# Side-chain changes in a minibinder against a Bacillales kinase

An arginine on a strand of the target, a kinase from Bacillales, meets both an aromatic ring and a carboxylate of the starting binder. The rest of the site spans strands, histidine-rich loops and a few helical residues. The binder has 65 residues and two helices.

Target sequence: MVDQLKVNGIVYARYKTGEYIARIIELDDSQAVVEILAVVTHPTQGDLHHPHDVNVPLFHQRKALSFHEKARVRLHSCKPFDKDTIPDFKGSLKSALEKIYSKLEKSDDAWSRESIKQLRDLENDYFKKPY

Starting binder: QDIVFRYDEFAQQVMHFLESFLKEVQQSPGISEEEKREAKMFFNLVEKFFERVKDKLRKIFYPNQ

Structure prediction before any mutation:
């Protein structure tokens, strides 16, 4: 079994607070440029430097990376993908939203309620039909 | 050329630089608590601005996947 990360290899990659399935486009000693194929974990909402605190001046809405969007990530944030199939992007995004909703609904605090509000807004944006 | 990717690269470099300055400000004894709060607010505003512009660029170049 080859454990090496390589160009065109499929990886799990973390970018900020989100986790994705992605293809490596470019690779060097410390970083990789990846192309997004699916969402595993939707980004958390709010201030990254004050997690779980709604009493910040700016409560950030944070979108997941888009299908085929490129991102530079640290190499140590990548792990080889070890499943048989890559899930469909839109299906994976829906599943990632359901997962973060489930986690947030276990709490009944102001931060969780605001996070759910932001995620509902994002959900409408992700799945709105354009012309 | 991938404008969204290049924009994100620039934004990440700027945020990394600002984060280093914010850490220095937070640790400096000669800077008032009000000035420390202002520096943190500036950092958060820049981050939010970069995220907002990136979202607009994504809608142009990665329309509803």
């Amino acid at each position: 079994m080859v454990d090496q990360l390589k160009v065109n290899g499929i990886v799990y990659a973390r970018y900020k607070t989100g986790e994705y399935i992605a293809r490596i486009i470019e690779l060097d000693d410390s970083q990789a440029v990846v192309e997004i194929l699916a969402v595993v974990t939707h980004p958390t909402q709010g201030d990254l430097h004050h997690p779980h605190d709604v009493n910040v001046p700016l409560f950030h809405q944070r979108k997941a990376l888009s299908f085929h969007e490129k991102a530079r990530v640290r190499l140590h944030s990548c792990k080889p993908f070890d499943k048989d199939t890559i899930p469909d992007f839109k299906g994976s995004l829906k599943s990632a939203l359901e997962k973060i909703y489930s986690k947030l609904e276990k709490s009944d605090d102001a931060w969780s309620r605001e996070s759910i509000k932001q995620l509902r807004d994002l959900e409408n944006d992700y799945f709105k039909k354009p012309y | 050329q991938d404008i969204v990717f290049r924009y994100d690269e620039f934004a990440q470099q700027v945020m990394h630089f600002l984060e280093s300055f914010l850490k220095e400000v937070q640790q400096s004894p000669g800077i008032s608590e009000e000035e420390k709060r202002e520096a943190k607010m500036f950092f958060n505003l820049v981050e939010k601005f970069f995220e907002r512009v990136k979202d607009k660029l994504r809608k142009i170049f990665y329309p509803n996947q």

All structures and binding effects here are computed and would need confirming by experiment. Every change is to the binder and is made on the current lead, the best design so far.

## Step 1: E51K and Q65E

Predicted affinity with E51K and Q65E declines from the starting design. Binder Glu51 had paired with target Lys16, and binder Gln65 lay against target Ser66 and Phe89. The variant cannot be placed reliably. Repulsion between the lysines is plausible but unproven, and neither change is kept.

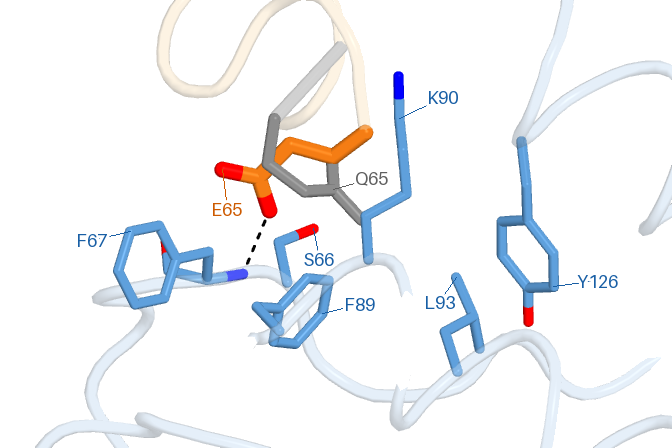
Q65E near target Ser66, Phe67 and Phe89, with the old side chain gray, the new one orange and target residues blue. These views use one predicted model apiece and draw its polar contacts as dashes; the description keeps to bonds found in a majority of the models.

## Step 2: E19Y, F43Y and R58L

When E19Y, F43Y and R58L are introduced, modelled binding improves. Binder Tyr19 rests against target His49, which glutamate only grazed, and binder Tyr43 adds a hydrogen bond to its existing contact with that histidine. Binder Leu58 still touches target Glu69 but gives up the salt bridge and the contact with target Lys63. Surrounding the histidine with tyrosines may outweigh that loss. All three changes are carried forward.

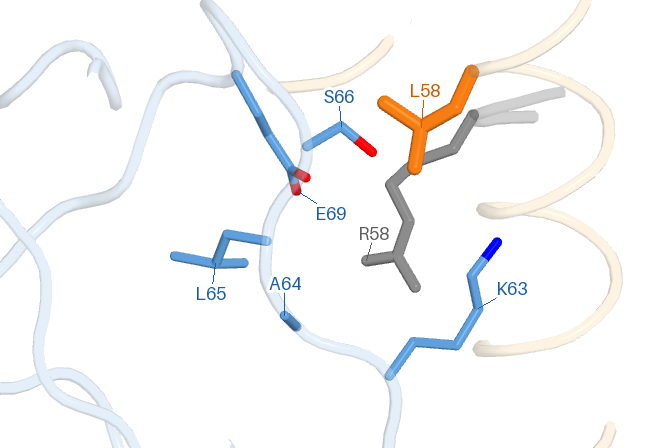
R58L beside target Lys63, Ser66 and Glu69.

## Step 3: N44M, E47D and K54F

The N44M, E47D and K54F changes badly hurt predicted binding. In the current lead, binder Asn44 contacts target Leu58 and His60, while binder Glu47 and Lys54 pair with target Arg62 and Glu69. No dependable complex emerges, so disrupted charge pairing is only a possible cause. The set is dropped.

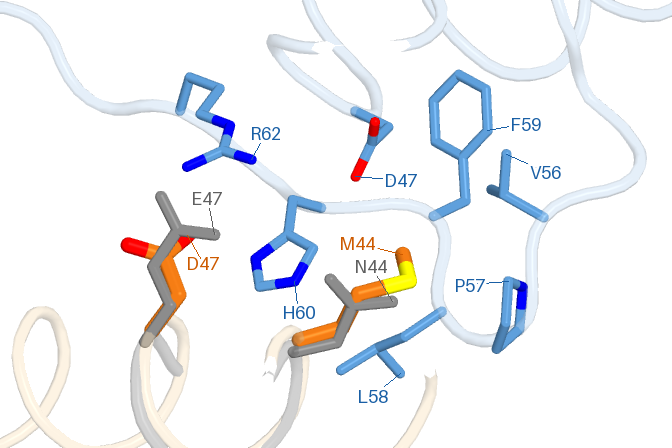
E47D and N44M laid onto the earlier pose, near target Leu58, His60 and Arg62.

## Step 4: E51S and D55P

Should E51S and D55P be made, recognition of the target is expected to deteriorate sharply. Binder Glu51 and Asp55 had formed salt bridges to target Lys16 and Lys63. Both charges go, and proline may distort the second helix, though the variant's placement is too uncertain to tell. The current lead stays.

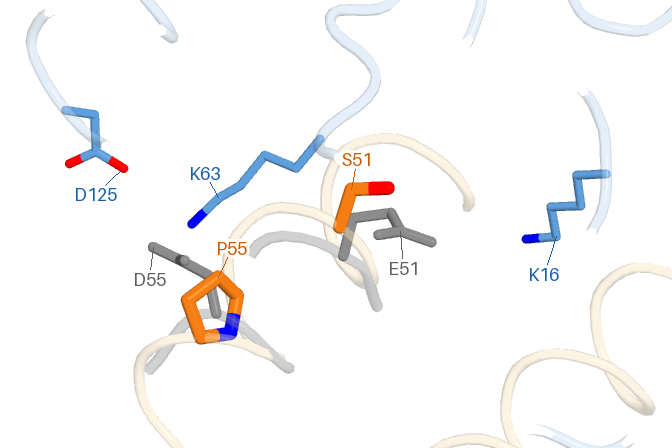
D55P and E51S laid onto the earlier pose, with target Lys16, Lys63 and Asp125.

## Step 5: E9D and E47L

With E9D and E47L in place, the binder is predicted to bind far worse. Binder Glu9 and Glu47 had paired with target Arg72 and Arg62. Aspartate shortens one partner and leucine removes the other's charge, but without a trustworthy complex this explanation is tentative. Both changes are discarded.

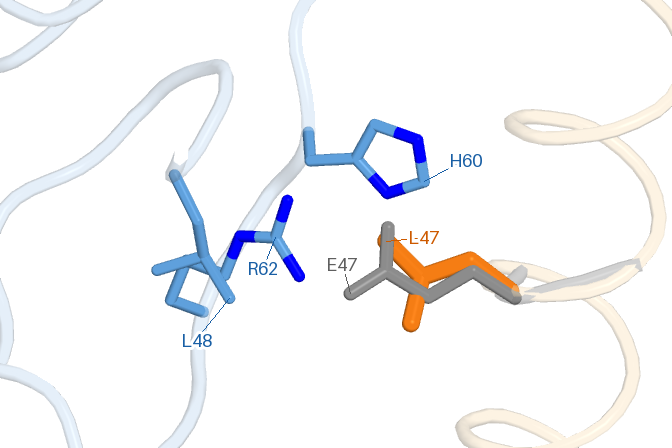
E47L laid onto the earlier pose, near target Leu48, His60 and Arg62.

## Step 6: F5Y, K54H and D55G

If F5Y, K54H and D55G are introduced, the computed verdict is severe impairment. Binder Phe5 had nestled among target Val33, Lys70, Ala71 and Arg72, and binder Lys54 and Asp55 supplied salt bridges. The new geometry is unresolved. Lost charges and a helix loosened by glycine could both contribute. Nothing is kept.

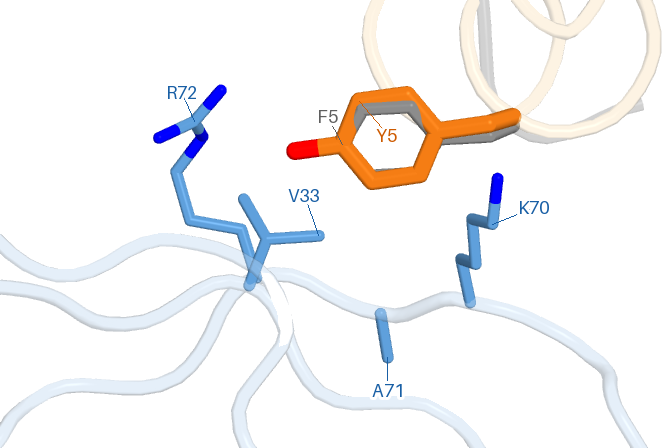
F5Y laid onto the earlier pose, among target Val33, Lys70, Ala71 and Arg72.

## Step 7: Q12E and Q65N

Predicted affinity with Q12E and Q65N shows no real departure from the current lead. Binder Glu12 turns a hydrogen bond with target Lys16 into a salt bridge. Binder Asn65 leaves target Ser66 and Phe67 and only brushes Lys90 and Tyr126. Gain and loss may cancel, and neither change is adopted.

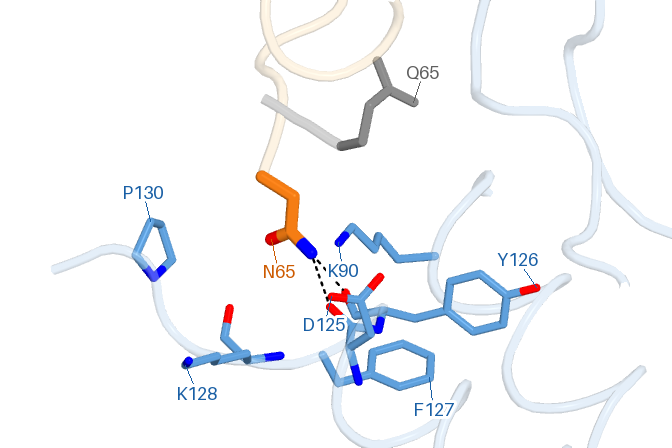
Q65N near target Lys90 and Tyr126, with the old binder laid onto the new pose.

## Step 8: F5H, E47R and Q65Y

When F5H, E47R and Q65Y are introduced, modelled binding is greatly weakened. No reliable arrangement is found. Judging from the old contacts, binder Arg47 would face its like charge in target Arg62, His5 would be more polar than the ring it replaces, and Tyr65 would add bulk near target Ser66. The set is rejected.

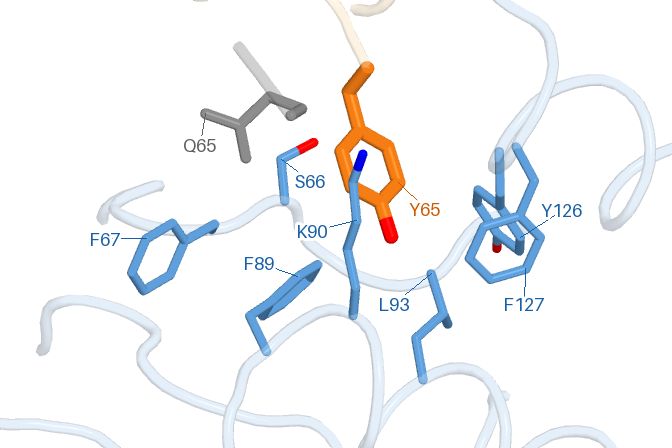
Q65Y laid onto the earlier pose, near target Ser66, Phe67 and Phe89.

## Step 9: E9N and E51I

The E9N and E51I changes help predicted binding. Binder Asn9 holds target Arg72 by a hydrogen bond in place of a salt bridge. Binder Ile51 trades the pairing with target Lys16 for packing against His60. Elsewhere, binder Gln12 gains contacts with target Tyr15 and the Arg72 backbone. Both salt bridges seem dispensable when suitable contacts replace them. The pair joins the current lead.

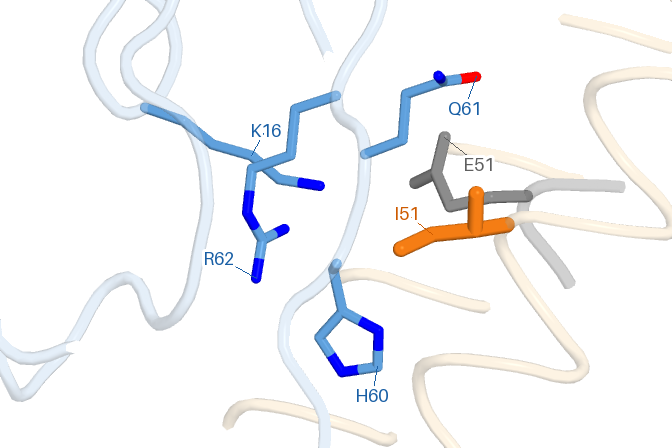
E51I with target Lys16, His60 and Arg62.

## Step 10: K40Y and N44S

Should K40Y and N44S be made, recognition is expected to improve. Binder Lys40 touched only target Pro57, whereas Tyr40 also packs against and hydrogen-bonds to target Asp47 and His50. The smaller binder Ser44 keeps target Leu58 but releases Pro57. A ring with a polar tip plausibly suits this loop, although its effect is not isolated. Both changes are retained.

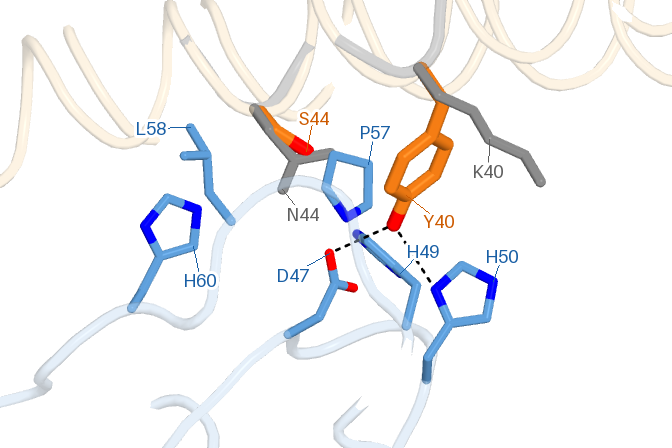
K40Y and N44S beside target Asp47, His50, Pro57 and Leu58.

## Step 11: Q12L and D55Y

With Q12L and D55Y in place, the binder is predicted to bind about the same. Binder Leu12 stays on target Tyr15 but cannot hydrogen-bond to the Arg72 backbone. Binder Tyr55 gains packing and a backbone hydrogen bond at target Lys63, perhaps compensating. The current lead is unchanged.

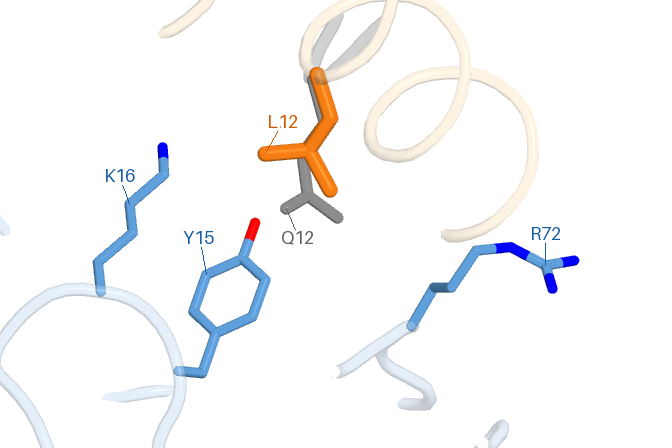
Q12L with target Tyr15, Lys16 and Arg72.

## Step 12: Y19M and L45D

If Y19M and L45D are introduced, the computed verdict is impairment. Binder Met19 still touches target His49, but binder Asp45 loses target Leu58, a nonpolar partner likely ill suited to a carboxylate. Binder Tyr40 and Tyr43 also lose their hydrogen bonds to target histidines. Both changes are dropped.

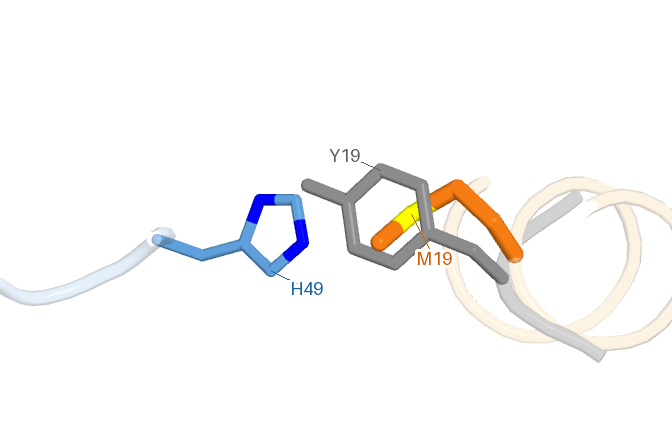
Y19M beside target His49.

## Step 13: Q13R, E24A and M41L

The Q13R, E24A and M41L changes are neutral for predicted binding. Binder positions 13 and 24, on the first helix, make no lasting target contact before or after. Binder Leu41 only skims target Pro57, where methionine packed, apparently at little cost. None is carried forward.

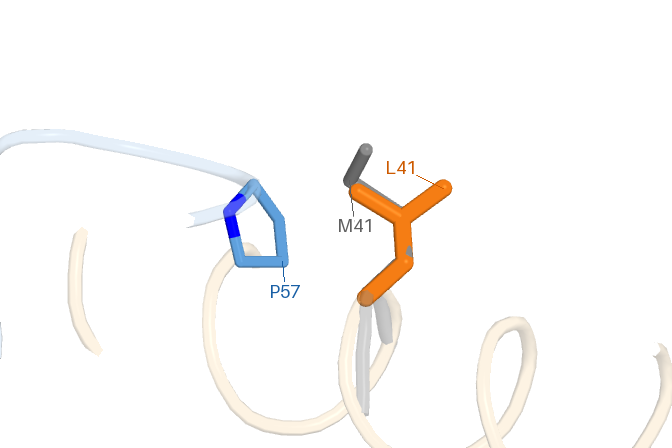
M41L beside target Pro57.

## Step 14: K48L, D55N and L58N

Should K48L, D55N and L58N be made, recognition is expected to continue essentially unaltered. Binder Leu48 keeps target Leu58 and adds His60, while binder positions 55 and 58 remain at the fringe of the interface. The contacts do not explain why the added packing brings no gain. The current lead stands.

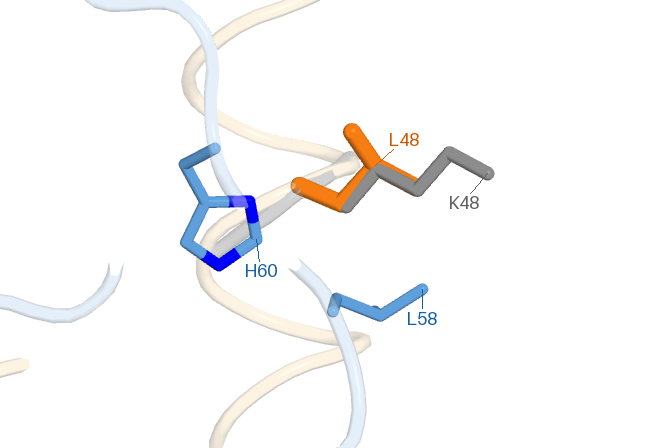
K48L with target Leu58 and His60.

## Step 15: E47D and Q65F

With E47D and Q65F in place, the binder is predicted to bind worse. Binder Asp47 preserves the contacts with target His60 and Arg62. Binder Phe65 shifts from target Ser66 to Phe67, and binder Tyr62 also loses that serine. Either the shorter acid or the rearranged tail could be responsible, and neither is kept.

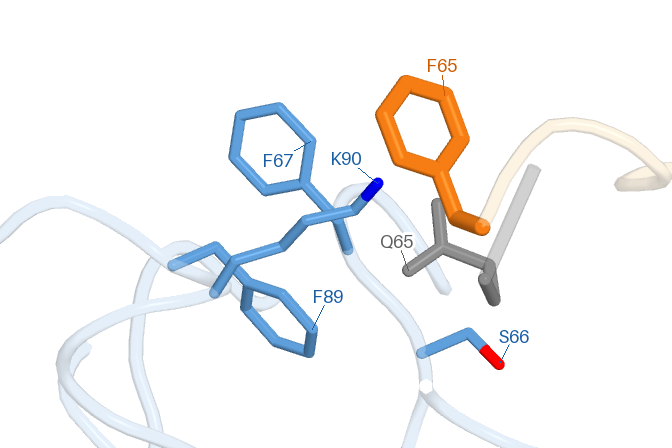
Q65F near target Ser66, Phe67 and Phe89.

## Step 16: F5Y and Y43F

If F5Y and Y43F are introduced, modelled binding is impaired. Binder Tyr5 keeps its packing and adds a hydrogen bond to target Arg72, but binder Asn9 and Gln12 lose theirs. Binder Phe43, lacking the hydroxyl, lets go of target His49. Either disturbance might account for the decline, and the pair is set aside.

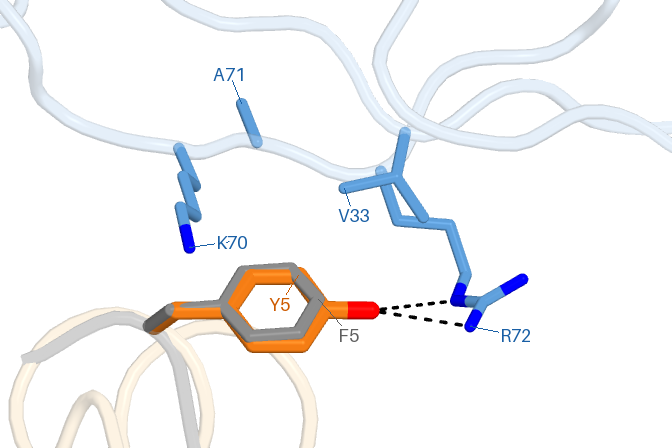
F5Y among target Val33, Lys70, Ala71 and Arg72.

## Step 17: Q13R and F42Q

Predicted affinity with Q13R and F42Q stays about level with the current lead. Neither binder position engages the target steadily, before or after, which probably explains the result. The changes are not adopted.

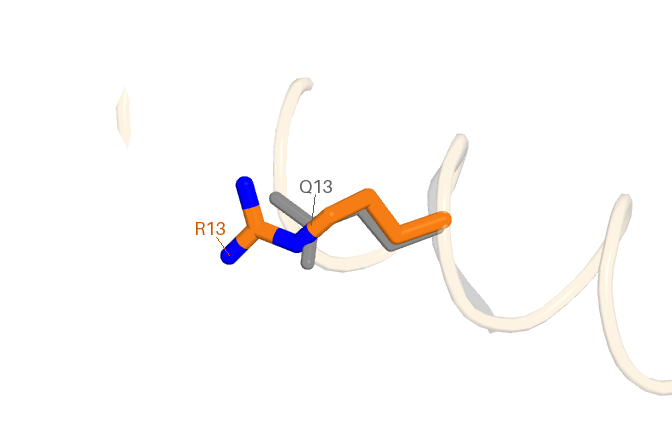
Q13R, with no target residue close enough to be drawn.

## The final design and what the target wants

The best design comes from step 10 and carries E9N, E19Y, K40Y, F43Y, N44S, E51I and R58L. It is predicted to bind far better than the start, with a confidently modelled interface.

Final binder: QDIVFRYDNFAQQVMHFLYSFLKEVQQSPGISEEEKREAYMFYSLVEKFFIRVKDKLLKIFYPNQ

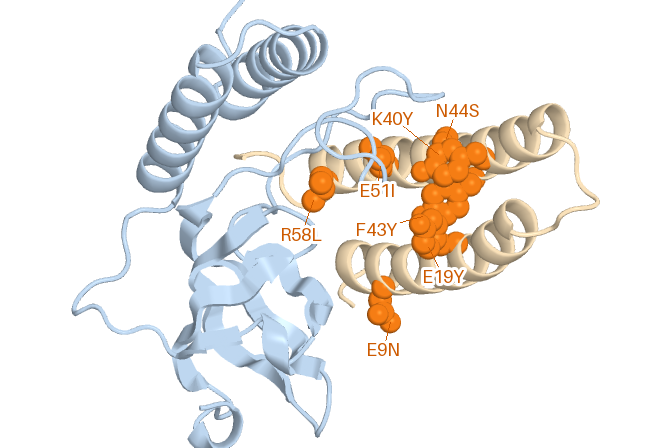
The whole final complex, target pale blue and binder pale orange, with side chains that differ from the start as orange spheres.

At the target's strands, the predictions favor binder Phe5 against target Val33 and Lys70 to Arg72, with hydrogen bonds from binder Asp8 to target Tyr15 and from binder Asn9 and Gln12 to target Arg72. At the loops they favor rings with polar tips: binder Tyr19 and Tyr43 around target His49, and binder Tyr40 at target Asp47 and His50.

Along the second helix, the favored binder has a small Ser44 and nonpolar Leu45 on target Leu58, and nonpolar Ile51 on target His60. It keeps binder Glu47 and Lys54 paired with target Arg62 and Glu69. Binder positions 12, 13, 24, 41, 42 and 48 appear tolerant of the substitutions tried.

The predictions argue against replacing binder Phe5, Glu47 or Lys54, placing an acid at 45 or lysine at 51, removing the Tyr43 hydroxyl, and putting proline or glycine at helical position 55. Each of these cautions is inferred from changes made in combination.